# Side-chain substitutions in a nanobody against Fokinia ribonuclease HII

The target is ribonuclease HII from Fokinia.

Target sequence: MILPNNEIERQYKTRTVIGADECGVGSLVGPVVSAAVVYDERLLSLSINDSKKLSAKKREVIYEALMNLEVEYAVGAASIDEIEKLNILNAAKLSMQRAIKMLQSPNCVTLIDGNRTIEVLDATVIPIVKGDTKSVTIAAASIIAKVTRDTIIQHMSSRYSGYKLEQNMGYATKYHIDALRRNGSTQYHRKCMLKKVLCYT

Starting nanobody, numbered sequentially along the chain: QVQLVESGGGLVQAGGSLRLSCAASGIKSWSLAMAWYRQDPGKQRALVARIIDELYIDYDDSVKGRFTISRDNAKNTVHLQMNSLKPEDTAVYYCNAVRGRSGGNYWGQGTQVTVSS

The two are predicted to dock like this:
């Protein structure tokens, strides 16, 4: 298995390189969360893999290692209300813009995961398809975003038993859909995303 | 070494106000979830208020409307504004911070709040 590396980052030797990724676009619950990380050669020492391929325990180990290295990072989010007002794709863009703005400088280049660019004032933003598998910096951002969002959902789950949010993280598992049919939605559910998933009969 | 330090406790008359503060040290950037708990003699610590990011705030029903939790990301601090204090609010108050889901759970040493009638 080939780990994300610094080959893209190295193309920008004279610039500060930022990597960013979002988490939670497909979830029915809670905010969408993005993270941005400043490239640091020490990231290579952590053997960071794509956040989607790691167990929760392994993600937590890597997260703690990132925090112990004191890598420069920022987190941005878009609320449930913002998702309702904007739609999920624009809310994810907003969360990413919020994270990037906290780190941006005149000499930076920002690598984002995906095939869509975003506008950030005075910033160079480059989309990298499957960037979390290619760029170590995007991969680090994916870990931070995932751990951050999972922590938020875990605390939300303490208010509402019966949905197993601490396990499914708000995604539309069979159990979660069945629970929605039995108990209805909660204040933490993204109402705009529920109609398609519930398939009324 | 991550350390949480509370301040702002003390003795106050019923109806008065206090502002508790908690500062995190030993970490540059902090943190997903911060909370205030209280402990009465012989009981387990109980949640008073929790804030996660700017999007999730949760209060115990007994303090809702009287207490306000807030955070200052630039100073890495969390605050609890305690208004309309009652004698039953008397307790040791603890700051809590969580850095990850399972690993970074930190507590302060506590600050005494005493509300006299």

All structures and changes in binding described here were computed, and none was checked by experiment.

## Round 1: R99L/R101T/S102Y

In the nanobody's CDR3, R99 formed a salt bridge with target E64, packed on M67 and hydrogen-bonded to N68. R101 had a salt bridge with target D150 and further contacts with E60, T151, Q154 and E166, while S102 only grazed E60. Replacing all three improved predicted binding, and the variant became the reference, the design on which the next round was built.

L99 barely reached target E64. T101 kept the backbone hydrogen bond to E60 and the hydrogen bond to Q154, and Y102 packed on K57 and E60 while bonding to E60 through the backbone. The aromatic ring, lying against the long side chains of this helix, may have helped offset the lost salt bridges, although the three effects were not separated.

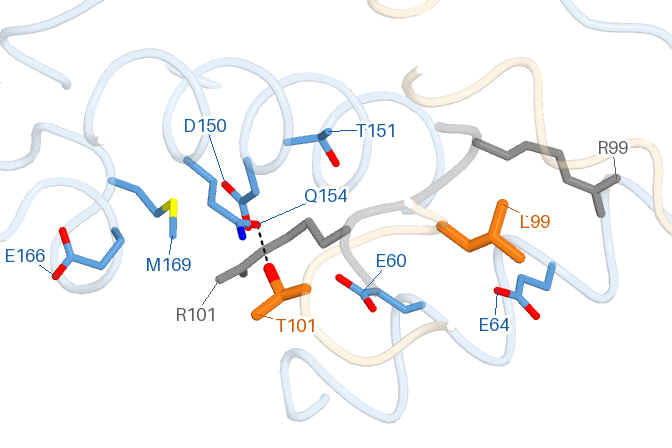
R101T and R99L near target E60, E64, D150 and Q154, with old side chains gray, new ones orange and target residues blue. Throughout, dashed lines are the polar contacts of just the one model drawn; only those that persist from model to model count as bonds in the text.

## Round 2: S29R/D53F/Y59N

S29 in CDR1 rested on target M67. In CDR2, D53 lightly touched target V75 and T148, and Y59 made a backbone hydrogen bond to R159. Predicted binding was greatly reduced, so the reference stayed.

F53 packed on target V75, A77 and I152, but R29 found no stable partner and N59 barely reached R159. The pose shifted, costing binder K28 its contact with target E70 and binder R50 its hydrogen bond to H155. The new hydrophobic packing may have come at the expense of the wider fit.

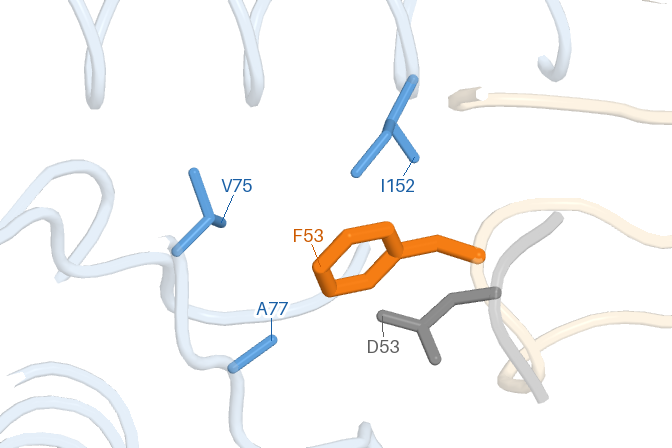
D53F beside target V75, A77 and I152, with the old binder laid onto the new pose.

## Round 3: S31F/I52V

S31 in CDR1 brushed target Y63 and Y73, and I52 in CDR2 packed on the helical residues T151, I152 and H155. This pair improved predicted binding and was carried forward as the reference.

F31 made no lasting target contact, and V52 touched the same residues as the isoleucine had. Valine may fit the helix more comfortably, but the contacts did not explain the gain.

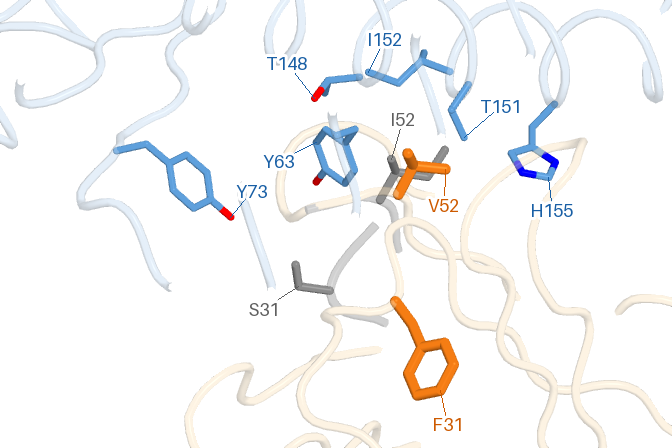
I52V and S31F with target Y63, Y73, T151, I152 and H155.

## Round 4: D53N/G100N/Y102H

Binder D53 lay at the edge of target V75 and T148, and G100 in CDR3 grazed E60. Y102 packed on target A56, K57 and E60. The result was a large reduction in predicted binding, and the variant was dropped.

N53 behaved like the aspartate, and N100 only skimmed target E60 and E64. H102 retained K57 and E60 but missed A56. These differences were small for such a loss. One possibility is that CDR3 needs backbone angles at position 100 that glycine adopts most easily.

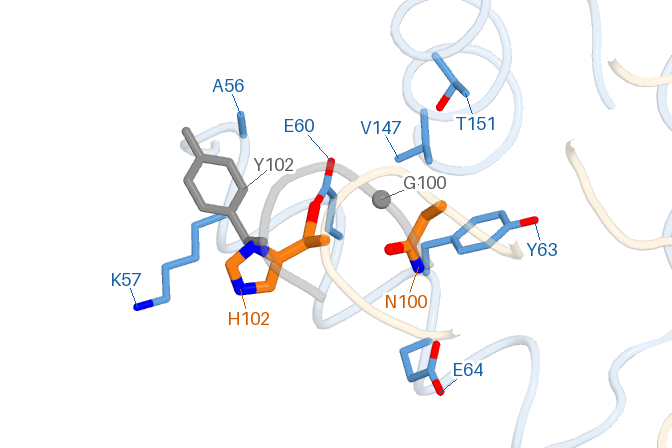
Y102H and G100N near target A56, K57, E60 and E64.

## Round 5: V52F/G100N

Binder V52 sat against target T151, I152 and H155, while G100 scarcely touched E60. With both enlarged, predicted binding was sharply reduced, leaving the reference in place.

F52 kept the same partners, and N100 packed on target Y63 and E64. Despite some new CDR2 contacts, binder T101 and Y102 lost their backbone hydrogen bonds to target E60, and binder L32 left V147. Extra bulk at either position could have displaced CDR3.

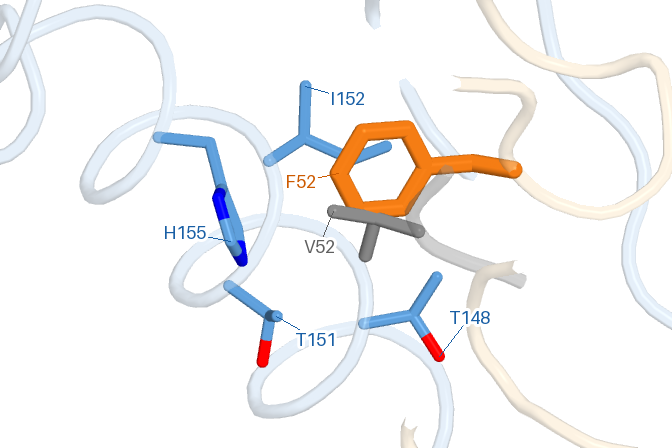
V52F against target T148, T151, I152 and H155.

## Round 6: Y102N

Binder Y102 covered target A56, K57 and E60 and made a backbone hydrogen bond to E60. Asparagine here reduced predicted binding, so the tyrosine was retained.

N102 was left with only a faint touch on E60. This single substitution showed that the position mattered in its own right. A broad ring probably covers the helix surface and steadies the backbone in a way that a short amide cannot.

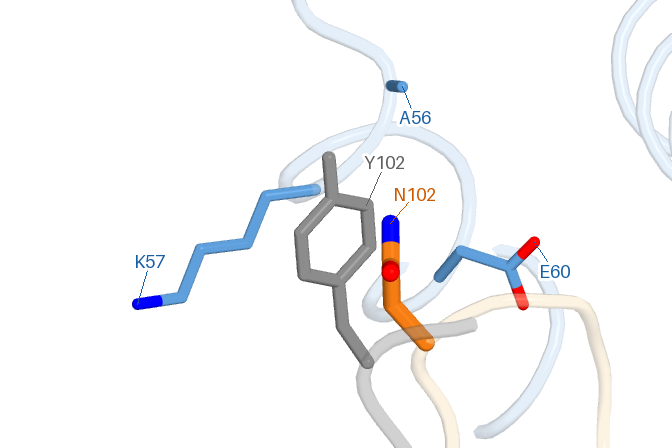
Y102N beside target A56, K57 and E60.

## Round 7: R50Q/G100Y

R50 in CDR2 both packed on and hydrogen-bonded to target H155, and G100 again had only its marginal contact with E60. Predicted binding was reduced, and neither substitution was kept.

Q50 still packed on H155 but lost the hydrogen bond, perhaps because glutamine is shorter. Y100 packed on target E60. Every replacement of G100 had now accompanied a loss, which suggested a preference for glycine, though none was made alone.

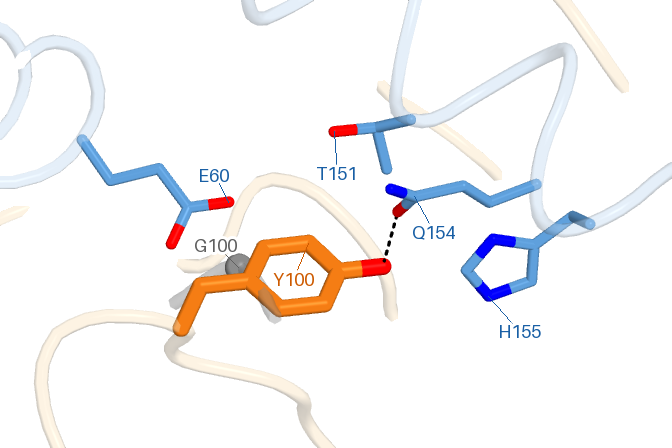
G100Y near target E60, T151, Q154 and H155.

## Round 8: D53V/D58R

In CDR2, D53 was in slight contact with target V75 and T148, and D58 formed a salt bridge with R159. The substitutions reduced predicted binding substantially, and the reference stood.

V53 packed on target I152, but R58 hardly touched R159. Binder R50 and Y59 also lost their hydrogen bonds to target H155 and R159, respectively. The likeliest explanation was the charge reversal, which replaced an attraction with two positive groups near each other.

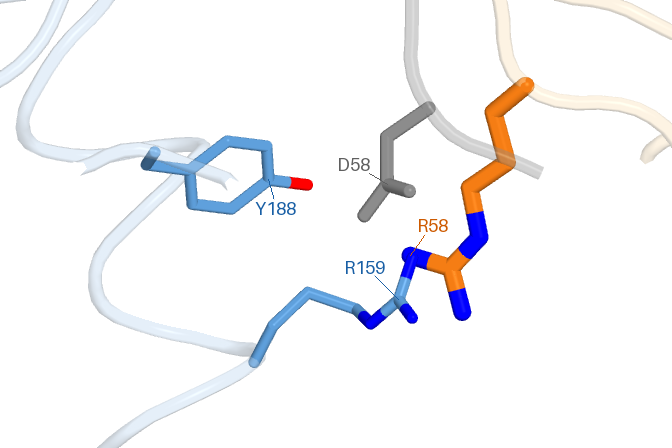
D58R with target R159 and Y188.

## Round 9: Y56F/Y59W/Y102G

Y56 in CDR2 packed on target I152 and M156 and hydrogen-bonded to Y188 in a loop. Binder Y59 bonded through the backbone to target R159, and Y102 lay on A56, K57 and E60. Predicted binding was much reduced, and all three tyrosines stayed.

F56 packed well but had no hydroxyl for Y188. W59 and G102 preserved their backbone bonds, as different side chains often can, yet G102 lost all the packing. In view of round 6, removing that ring probably contributed.

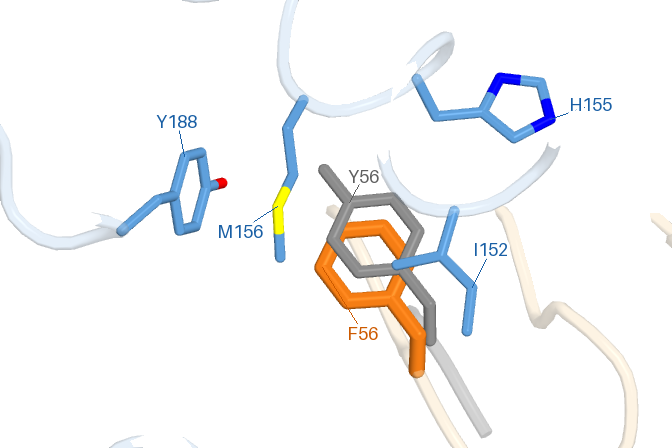
Y56F among target I152, H155, M156 and Y188.

## Round 10: K28R/L32R

In CDR1, K28 formed a salt bridge with the target loop residue E70, and L32 packed on V147, T148 and T151. Introducing the arginines greatly reduced predicted binding, so the variant was set aside.

R28 traded E70 for the backbone of target N68. R32 formed a salt bridge with target E60 and a hydrogen bond to T151, while binder Y102 lost its bond to E60 and its contact with A56. Arginine may have competed with CDR3 for E60, besides bringing charge to a patch suited to leucine.

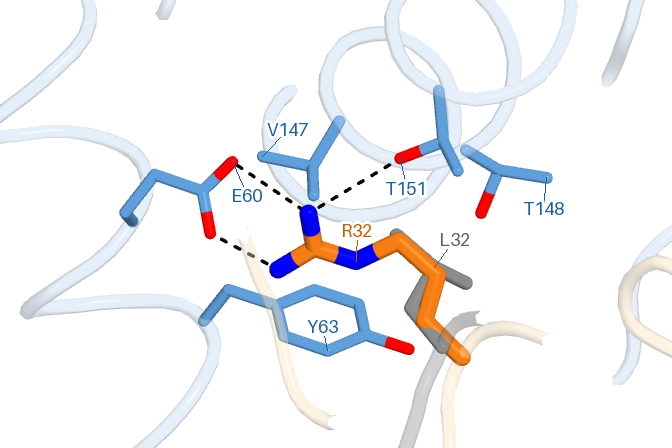
L32R near target E60, V147, T148 and T151.

## Round 11: V52I/L55F

Binder V52 contacted target T151, I152 and H155. Nearby in CDR2, L55 packed on I152 and the strand residues V75 and A77. The larger pair reduced predicted binding and was not adopted.

F55 additionally reached target V33 and T148, and binder D53 and D58 gained contacts. However, I52 lost target H155, and binder Y56 lost its hydrogen bond to Y188. Crowding may have rearranged CDR2, so that more contact did not mean a better fit.

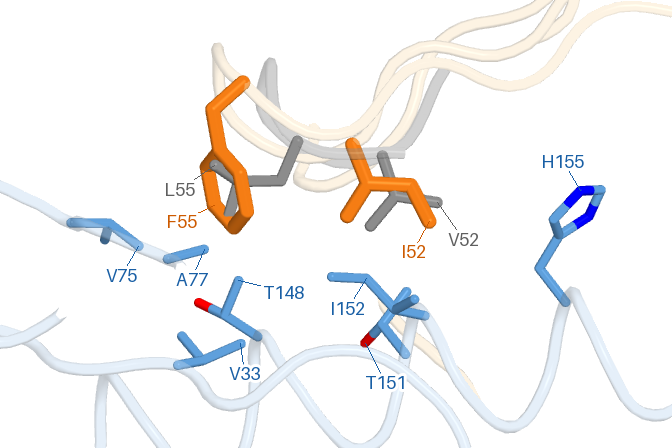
L55F and V52I with target V33, V75, A77, I152 and H155.

## Round 12: S29F

In the current reference, S29 in CDR1 had no consistent contact with the target. Phenylalanine improved predicted binding, and this variant took over as the reference.

F29 packed on target M67 and N68, and binder L99 gained packing on Y63. The gain belonged to this one substitution, probably because an aromatic ring pairs well with methionine's flexible, nonpolar side chain. Arginine had found no such contact in round 2.

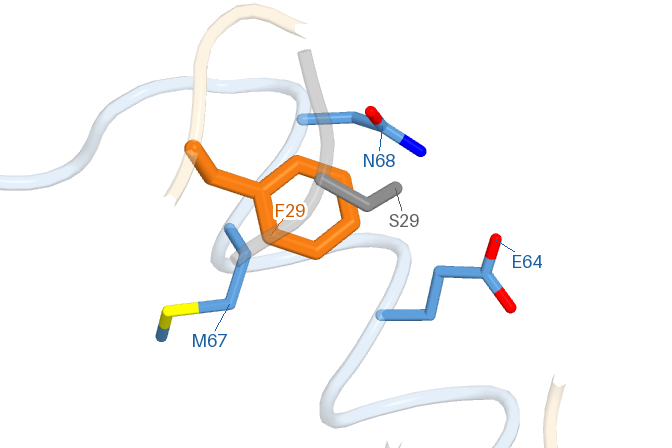
S29F beside target E64, M67 and N68.

## Round 13: Y56W/I57T

Binder Y56 packed on target I152, H155, M156 and Y188 and hydrogen-bonded to Y188, whereas its neighbor I57 had no stable target contact. Predicted binding was essentially unchanged, and the reference was kept.

W56 preserved the packing without the hydrogen bond, and T57 stayed out of contact. Binder V52 and L55 lost some packing, while D53 and L55 gained some on the target strand around V75. Aromatic coverage at position 56 may therefore matter more than the hydroxyl.

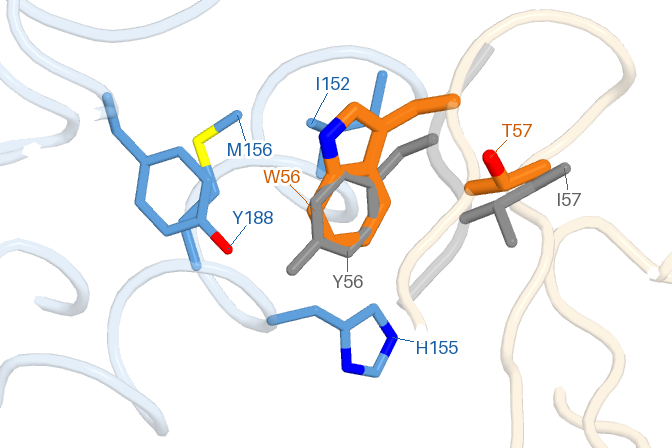
Y56W and I57T with target I152, H155, M156 and Y188.

## Round 14: F29P/T101E

Binder F29 lay on target M67 and N68, and T101 made a backbone hydrogen bond to E60. Predicted binding was severely reduced, and the reference remained.

The variant could not be placed reliably, so its contacts were unknown. Proline removed a useful ring and may have constrained CDR1, while glutamate could have been repelled by target E60.

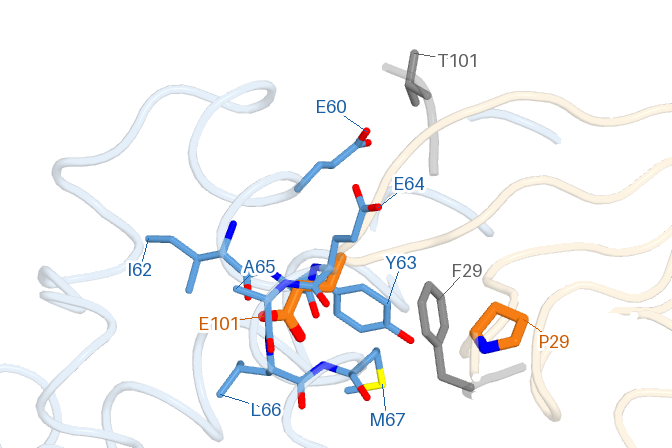
F29P and T101E near target E60, E64 and M67, with the variant laid onto the earlier design's pose.

## Round 15: K28T/Y56W/V98A

Binder K28 packed on target E70, and Y56 contacted I152, H155, M156 and Y188. V98 in CDR3 had no regular target partner. A large reduction in predicted binding followed, and the variant was discarded.

Again the modelled pose was too uncertain to read. Since Y56W had been tolerated in round 13, suspicion fell on losing the lysine near E70 or on V98A weakening the support of CDR3, but neither was isolated.

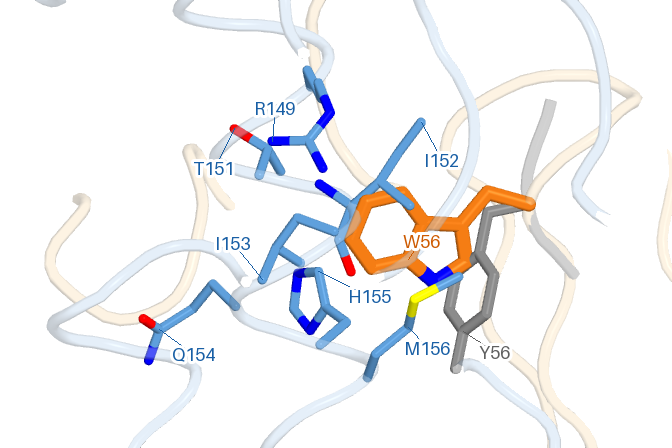
Y56W near target I152, H155 and M156, with the variant laid onto the earlier design's pose.

## The final design

The best design was the reference from round 12, carrying S29F/S31F/I52V/R99L/R101T/S102Y. Its predicted binding was greatly improved over the start, and its interface was modelled with confidence.

Final sequence: QVQLVESGGGLVQAGGSLRLSCAASGIKFWFLAMAWYRQDPGKQRALVARIVDELYIDYDDSVKGRFTISRDNAKNTVHLQMNSLKPEDTAVYYCNAVLGTYGGNYWGQGTQVTVSS

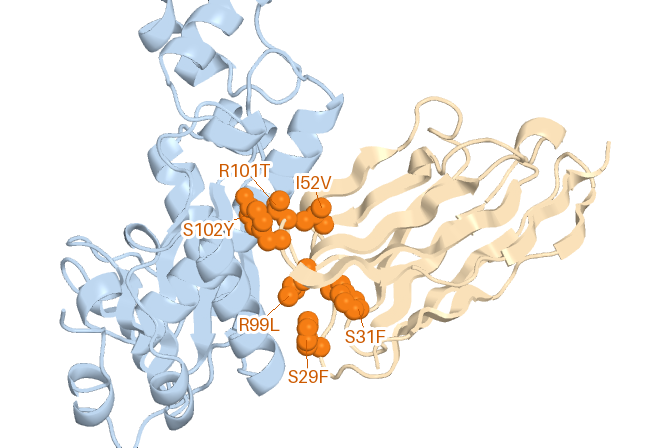
The final complex, with the target pale blue, the binder pale orange and side chains that differ from the start as orange spheres.

## What this target wants from a binder

The predictions most clearly favored aromatic side chains at two binder positions, each tested alone: F29 on target M67 and N68, and Y102 on A56, K57 and E60. Backbone hydrogen bonds from binder residues 101 to 103 also held target E60.

Evidence elsewhere came from combined substitutions. Along the target helix from V147 to R159, the predictions favored modest hydrophobic residues at binder 32, 52 and 55, and tyrosine or tryptophan at 56. They also favored binder R50 facing target H155, an acidic residue at 58 facing R159, and K28 near target E70.

The predictions argued against extra bulk at binder 52 and 55, replacing G100, positive charge at 32 or 58, and small residues at 102. New contacts generally did not pay when established ones were lost around target E60, H155 or R159.